Reshaping a nanobody against urease subunit gamma

The starting design is a nanobody modelled against a mostly helical face of urease subunit gamma from Nitrososphaerota. All structures and effects here are computer predictions, with no experimental confirmation.

Target: MIDIQIIIKGEKAQNSFSQKYYYPHESDEEIFFNSVQLVIARIEKKLKINLNEVLTIFLDFLVREHRKKRDIDEIKENLSKLLTHDQVLIGVPELVKKIEFSGRIDLNPKFTIVLNEPILIPEYIIKA

Starting nanobody: EVQLVESGGGLVQAGGSLRLSCVASGINLGGHYAAWYRQPPGNERDWVATIFIVYTDYADSVKGRFTVSRDNAKNTLYLQMNSLEPEDTATYYCWDGRTDIWGQGTLVTVSS

Predicted structure:
């Protein structure tokens, strides 16, 4: 079971939005994992991915690490190591400057993870 | 049918090196979440290393000595093990997170 809400906050409060990921059964989760396969195929072809595809990769990692009983603070730290700016479309790193994951996986207690700047932009690109 | 086959295990002296391979068939490993585990004699299966896209991570006991990698053209996951210690003696398993499938394991014995 996956029951996760993602809240993305832009630089301005009015640019914030939320999305719910709810997969109560294994057959529902299969739909999610099929979408992960498509995103990974794009990454392997060196294509840049969009915001929704980034969230798919982050959620897949979160679910797998949490099911392995990895500590929440370690998962948070490692989520910032998954993707680099050159793997995503222009503008995506700015859109995901602050991401909150909250909810539950399986029968485990609810949790909250807050990421800040999980995809860094090198200074030279900001000024280009 | 989906299958994972480990190889490269054997007897090695402490301080030596081995390279384990895990060849997949029936699925394309790609950049999907995958891992190496090991089961020491008479103990539970322990996590060793994870690979996901470009992300890699290691158990503290092997960090700096082991390197996980993959070759998508050969559909193969690797574990390079350097500076082996007797405590590394175990059956090593590869695991595919997408299918939740394990290989049969390959035995590594490190003699002092």
């Amino acid at each position: 079971m996956i029951d996760i809400q993602i809240i993305i906050k832009g630089e301005k409060a009015q640019n914030s939005f939320s999305q719910k990921y709810y997969y109560p059964h294994e057959s529902d989760e299969e739909i999610f994992f099929n979408s992960v396969q498509l995103v990974i195929a794009r990454i392997e072809k060196k294509l840049k991915i969009n915001l929704n595809e980034v969230l798919t990769i982050f959620l897949d990692f979160l679910v797998r690490e949490h099911r392995k009983k990895r500590d929440i603070d370690e998962i948070k730290e490692n989520l910032s190591k998954l993707l680099t700016h050159d793997q995503v479309l222009i503008g995506v790193p700015e859109l995901v400057k602050k991401i909150e994951f909250s909810g539950r996986i399986d029968l485990n207690p609810k949790f909250t993870i807050v990421l800040n700047e999980p995809i860094l932009i090198p200074e030279y690109i900001i000024k280009a | 049918e989906v299958q994972l086959v480990e190889s490269g295990g054997g007897l090695v002296q402490a301080g030596g090196s081995l390279r384990l391979s895990c060849v997949a068939s029936g699925i394309n490993l790609g950049g999907h979440y995958a891992a190496w585990y090991r089961q020491p004699p008479g103990n539970e299966r322990d996590w060793v290393a994870t690979i996901f896209i470009v992300y890699t991570d290691y158990a503290d006991s092997v960090k700096g000595r082991f390197t996980v990698s993959r070759d998508n053209a050969k559909n193969t996951l690797y574990l390079q093990m350097n500076s082996l210690e007797p405590e590394d003696t175990a059956t090593y398993y590869c695991w595919d997170g997408r299918t939740d499938i394990w290989g049969q394991g390959t035995l590594v014995t490190v003699s002092s």

Numbering runs sequentially along each chain, without an antibody scheme. In the binder's CDR1 loop, G31 makes a backbone hydrogen bond to target E44, H32 rests on Q37 and I40, and Y33 lies against F61, R64, E65 and K68, hydrogen bonding to E65. CDR2 covers a largely nonpolar patch: F52 meets target I57, D60, F61 and L82, I53 meets I43 and I57, and Y55 meets F61, N78, K81 and L82, hydrogen bonding to N78. Binder D57 forms a salt bridge with R70 in a target loop. In CDR3, the G97 backbone hydrogen bonds to target R64, and R98 leans on Q37.

Each step is made on the best design so far and judged against it. Swaps always name binder residues.

With G97Q, the first step, the binder is predicted to grip the target far worse, and no reliable pose emerges. Glycine has no side chain and allows unusual backbone angles, so glutamine may crowd or distort the CDR3 segment that bonds to target R64. G97 stays.

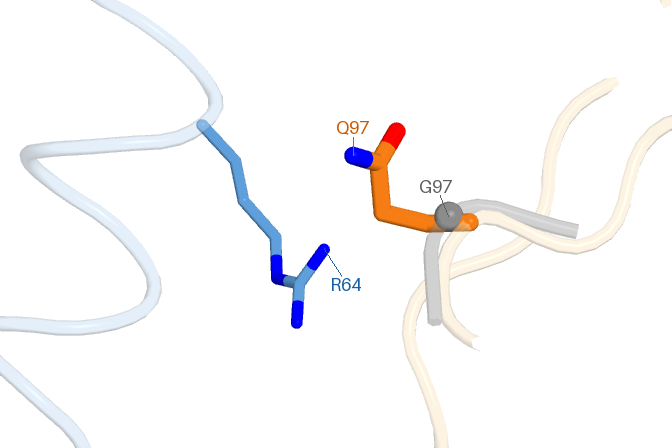
G97Q beside target R64, with the old residue in gray, the new one in orange and target residues in blue. In every panel, a dashed line is a polar contact in that particular model; only those that persist from model to model count as bonds in the text.

The predicted effect of F52L/Y55F is a large reduction in binding, with no dependable placement on the target. Leucine removes a ring from the patch around target F61 and L82, while phenylalanine lacks the hydroxyl that can bond to N78. Either or both could be responsible, and neither is kept.

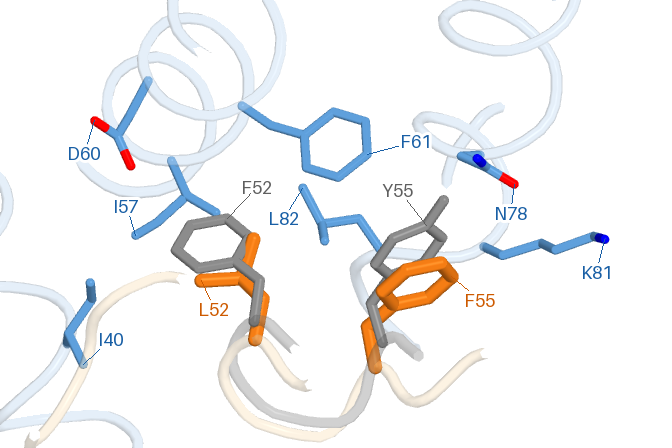
F52L/Y55F among target I40, I57, D60, F61, N78, K81 and L82.

The Y33N/Y55T variant is expected to bind far worse, and its position is uncertain. Both tyrosines lie against target F61, and small polar replacements probably cannot cover the same surface. This step cannot apportion the loss between them, and both tyrosines remain.

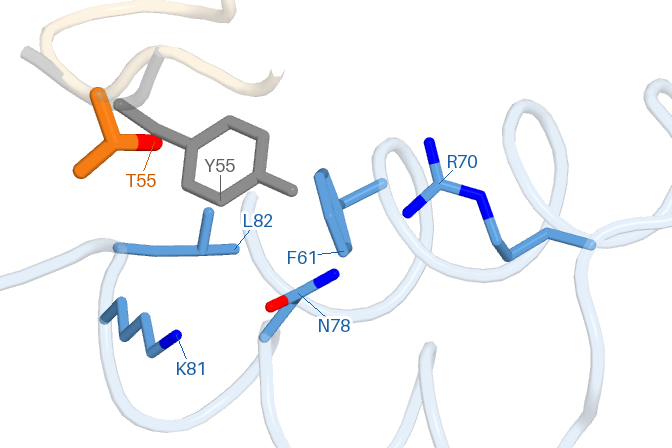
Y55T near target F61, N78, K81 and L82, with the variant laid onto the earlier design's pose.

The computed call for F52Y is a gain. The CDR2 ring still rests on target I57 and F61, and although it leaves L82, it now hydrogen bonds to D60, which phenylalanine could only touch. A hydroxyl plausibly suits an acidic group bordering a nonpolar patch. The binder's framework residue N72 also gains a hydrogen bond to target E44. This becomes the best design so far.

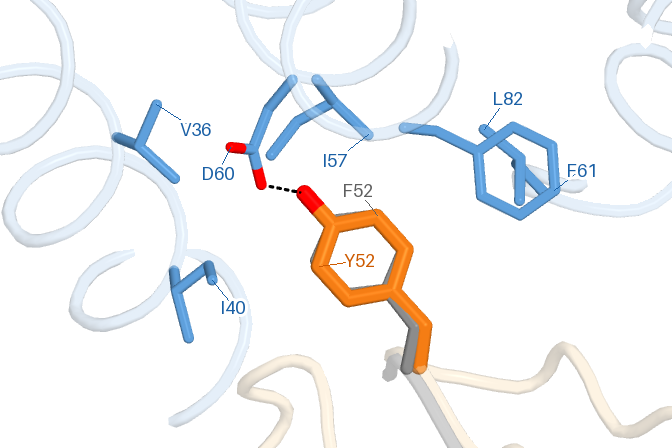
F52Y with target I57, D60, F61 and L82.

With Y33D, the modelled grip is far weaker and no convincing pose remains. Tyrosine spans target R64, E65 and K68. An acid might seem a good partner for that arginine and lysine, but aspartate is short, offers little packing surface and could repel E65. Y33 stays.

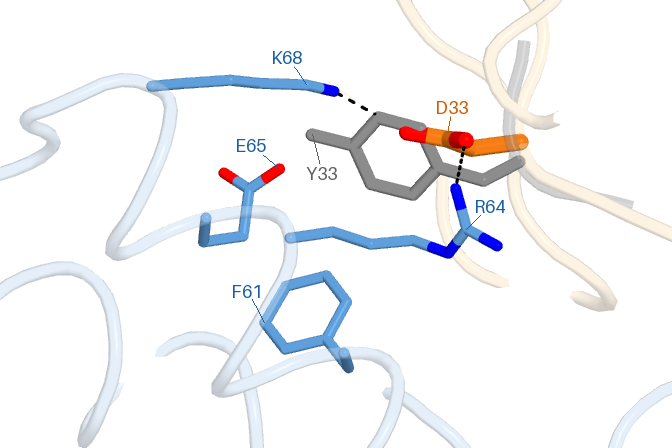
Y33D beside target F61, R64, E65 and K68.

I53V brings a predicted reduction in binding. Isoleucine reaches both I43 and I57 on the target's helices, whereas valine, one carbon smaller, reaches only I43. The nonpolar patch seems to need that extra length, so isoleucine is retained.

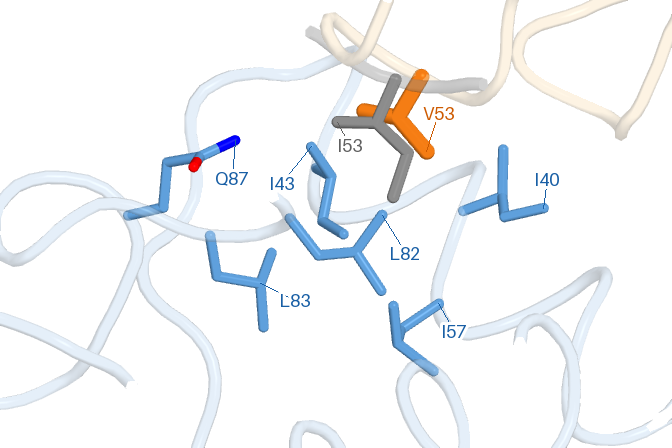
I53V among target I40, I43, I57 and L83.

The W95E variant is predicted to bind about equally well. At the base of CDR3, tryptophan's packing against target K68 gives way to a salt bridge with the same lysine, and binder R98 loses touch with Q37. The new charge pair may simply offset the lost packing, and the swap is not adopted.

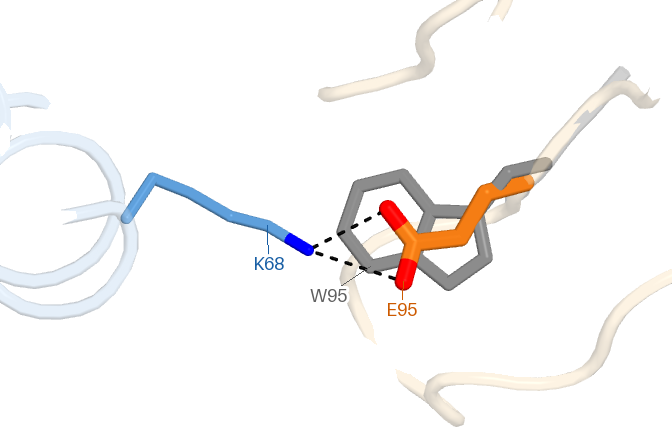
W95E next to target K68.

For H32Y, the prediction is a large loss. Tyrosine keeps histidine's contacts with target Q37 and I40, adds packing on R64 and hydrogen bonds to D60 and R64, while binder I53 gains contact with I40. These contacts do not explain the result, a reminder that a busier interface need not be a better one. H32 stays.

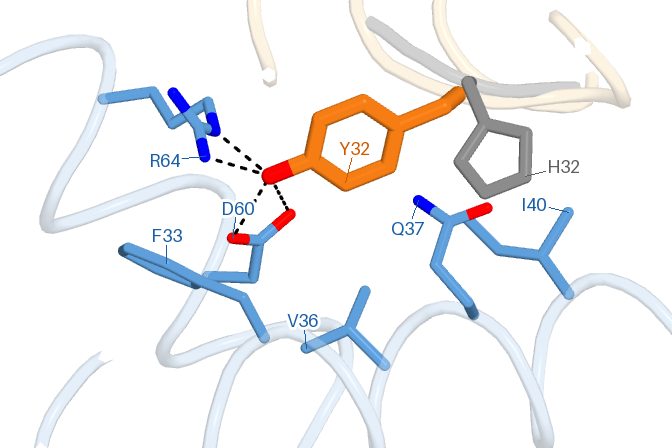
H32Y with target Q37, I40, D60 and R64.

With Y52H, the binder is expected to hold the target far less well, and it finds no trustworthy pose. Histidine is aromatic and can hydrogen bond, but it is shorter and more polar than tyrosine. It probably cannot both cover target I57 and F61 and reach D60, and it is set aside.

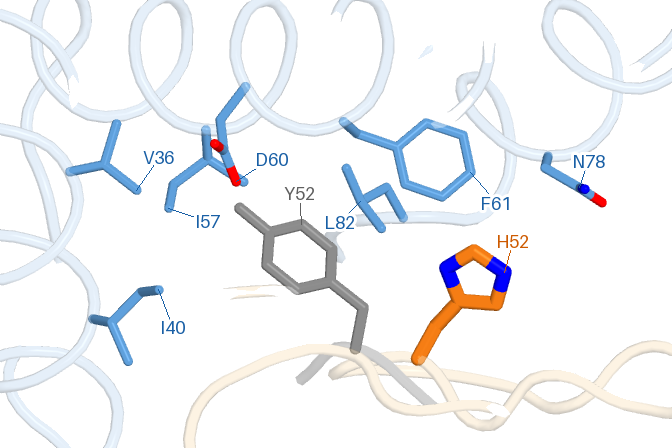
Y52H near target I57, D60, F61 and L82.

Y33N, now on its own, sharply reduces predicted binding and leaves the pose unresolved. Asparagine carries no charge, so repulsion cannot be the whole story behind the earlier aspartate result. The likelier common cause is losing the long ring that lies along target R64 and K68 and bonds to E65. The tyrosine is kept.

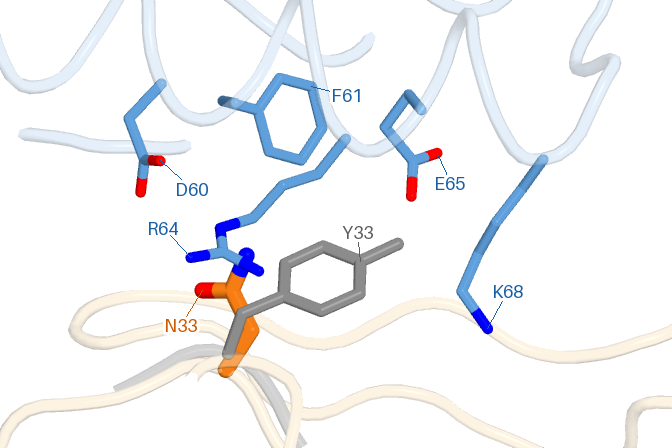
Y33N near target F61, R64, E65 and K68, with the variant laid onto the earlier design's pose.

The Y52E variant binds far worse in the model, which cannot place it with confidence. Glutamate replaces the ring on target I57 and F61 and would bring a negative charge toward D60, where tyrosine offers a hydrogen bond. Both changes plausibly hurt, and Y52 stays.

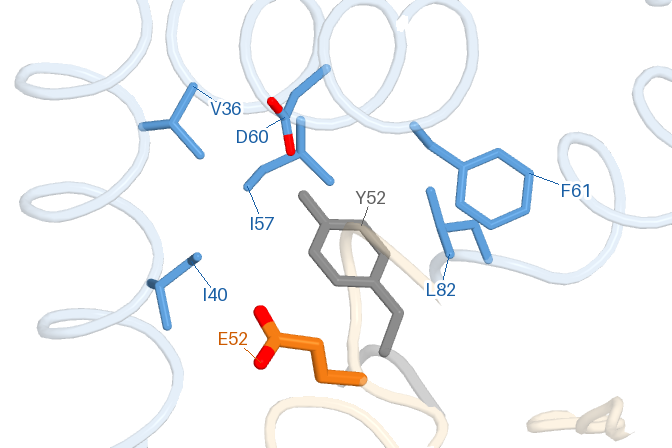
Y52E among target I40, I57, D60 and F61.

The computed verdict on R98S is essentially no change. Arginine leans on target Q37, while serine only grazes Q37 and R64. Losing so long a side chain at so little cost suggests that arginine contributes little here. The swap is not carried forward.

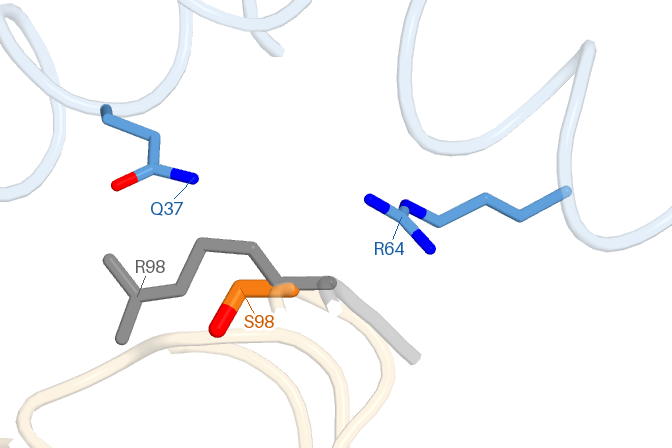
R98S beside target Q37 and R64.

With Y33N/Y55L, the predicted grip is far worse, again without a credible pose. The swaps remove one tyrosine from target R64, E65 and K68 and another from F61, N78 and L82. Since Y33N alone already causes a large loss, this step says little about leucine at 55. The pair is dropped.

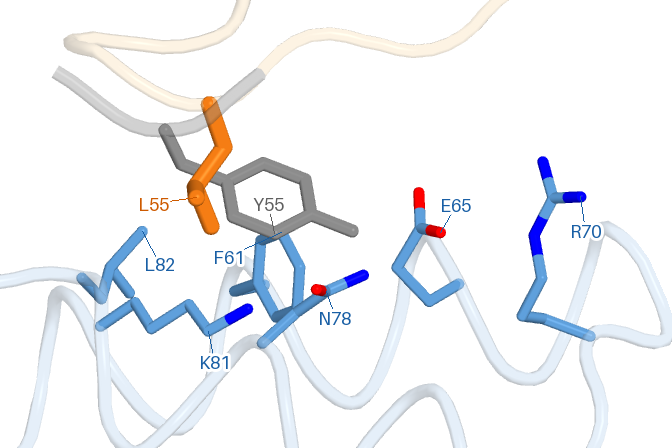
Y55L with target F61, N78, K81 and L82.

The expected effect of Y33Q is a large reduction in binding. Glutamine hydrogen bonds to target K68, but tyrosine's packing along R64, E65 and K68 disappears, as does its bond to E65. A longer polar side chain evidently cannot stand in for the flat ring, so Y33 stays.

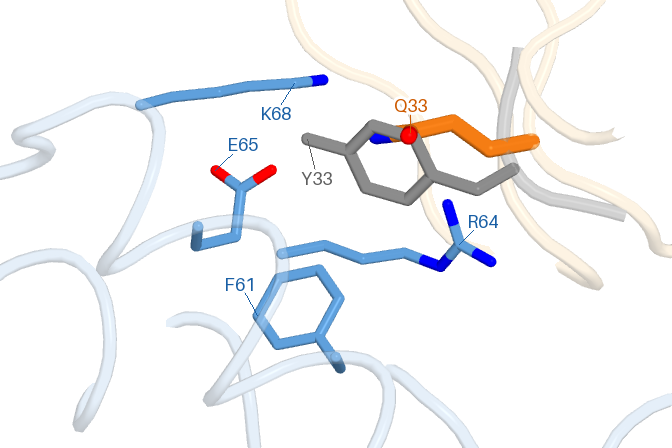
Y33Q beside target F61, R64, E65 and K68.

The Y55L/R98F variant is predicted to bind better. Leucine gives up tyrosine's hydrogen bond to target N78 but nestles against F61, N78, K81 and L82. Phenylalanine at 98 spreads over target V36, Q37, I40 and R64, where arginine met only Q37. Elsewhere, binder I53 gains target L83, binder D57 exchanges its R70 salt bridge for a hydrogen bond to N78, and binder H32 lets go of Q37 and I40. Better nonpolar coverage is a reasonable explanation, though neither swap can be credited alone. Both join the best design so far.

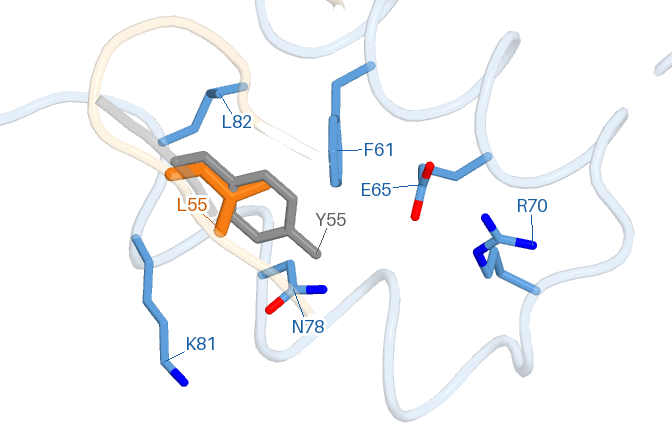
Y55L among target F61, R70, N78, K81 and L82.

The computed call for D57F is no real change. Binder D57 hydrogen bonds to target N78 but sits close to the like-charged E65. Phenylalanine removes both features and lies against F61, E65 and N78, while binder I53 loses target L83. The gains and losses may cancel, and D57 remains.

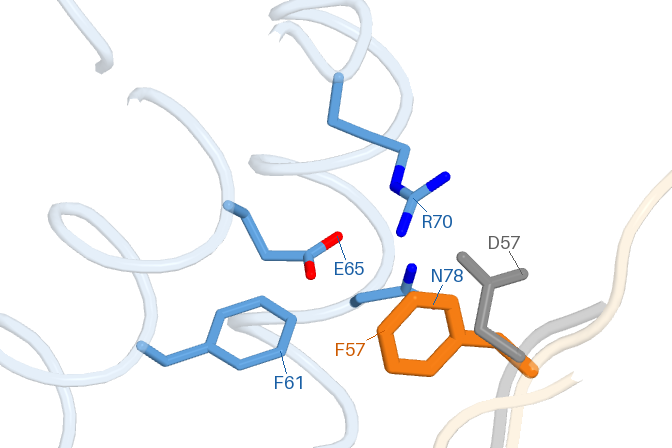
D57F with target F61, E65, R70 and N78.

With Y52F, the binder is predicted to grip the target worse. Phenylalanine keeps the packing on target I40, F61 and L82 and even adds I57, but it cannot hydrogen bond to D60. This reversal of the earlier swap supports the idea that the hydroxyl is worth more than the extra packing. Y52 stays.

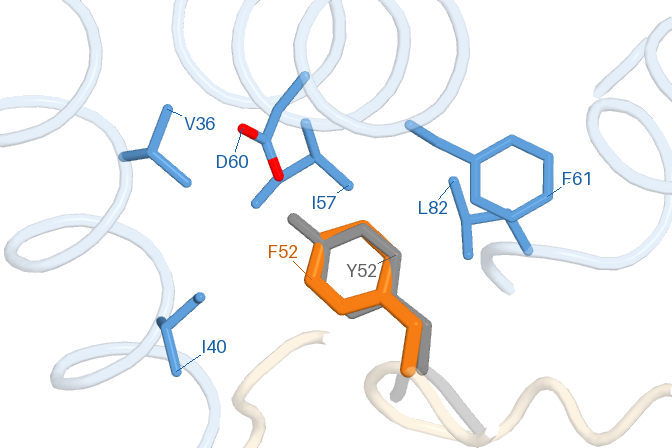
Y52F among target I40, I57, D60, F61 and L82.

The modelled effect of L29G/F98E is a large drop in binding, and the pose shifts. Position 29 in CDR1 has no lasting target contact with either residue, though glycine could loosen the loop. Glutamate at 98 forms a salt bridge with target R64 but abandons the packing on V36, Q37, I40 and R64. Binder H32 gains target I40 and a hydrogen bond to D60, and Y52 bonds to the I57 backbone. Meanwhile, binder Y33 loses target F61, Y52 loses I40, and framework Y37 loses its bond to K68. Uncovering the nonpolar surface may be costly, but the swaps cannot be separated, and neither is kept.

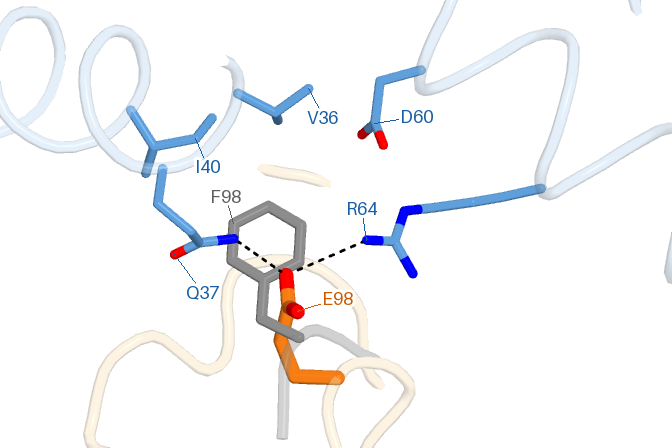
F98E beside target V36, Q37, I40, D60 and R64.

The V54N variant is expected to bind better. Valine in CDR2 only brushes target K81, L82, L83, T84 and Q87. Asparagine settles against L82 and hydrogen bonds to both the L82 backbone and Q87. Its amide seems to suit the polar groups available where the target's helix gives way to a loop. The swap is kept.

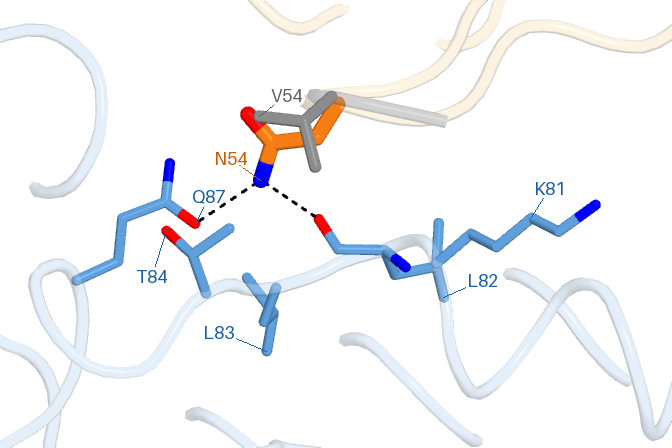
V54N with target K81, L82, L83, T84 and Q87.

The best design overall carries F52Y/V54N/Y55L/R98F. It is predicted to bind far better than the start, with a confidently modelled interface.

Final nanobody: EVQLVESGGGLVQAGGSLRLSCVASGINLGGHYAAWYRQPPGNERDWVATIYINLTDYADSVKGRFTVSRDNAKNTLYLQMNSLEPEDTATYYCWDGFTDIWGQGTLVTVSS

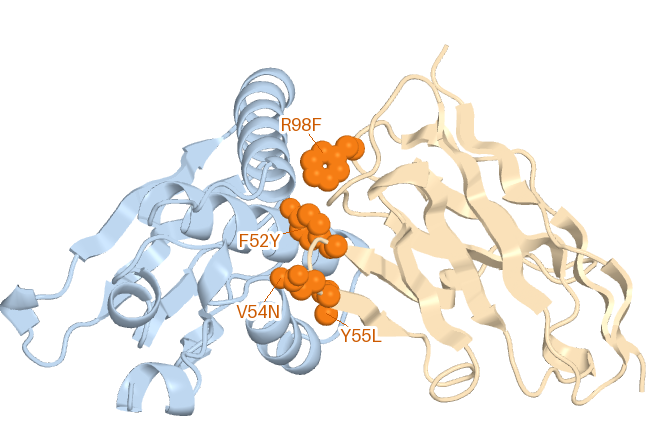
The whole final complex, with the target in pale blue, the binder in pale orange and the side chains that differ from the start as orange spheres.

Against this target, the predictions favor nonpolar coverage of the helical face, with hydrogen bonds around its edges. Binder position 33 wants tyrosine along target F61, R64, E65 and K68, and 52 wants tyrosine to cover I40, F61 and L82 while bonding to D60. Position 53 prefers isoleucine's reach toward I57, and 54 benefits from an amide facing the L82 backbone and Q87. Leucine at 55 and phenylalanine at 98 are favored as a pair, covering the surfaces around target L82 and V36. Binder positions 57 and 95 appear more tolerant.

The predictions argue against smaller polar or acidic residues at 33 and 52, valine at 53, tyrosine at 32 and glutamine in place of G97. Neither new salt bridge comes with a computed gain, so packing should not be given up lightly for a charge pair.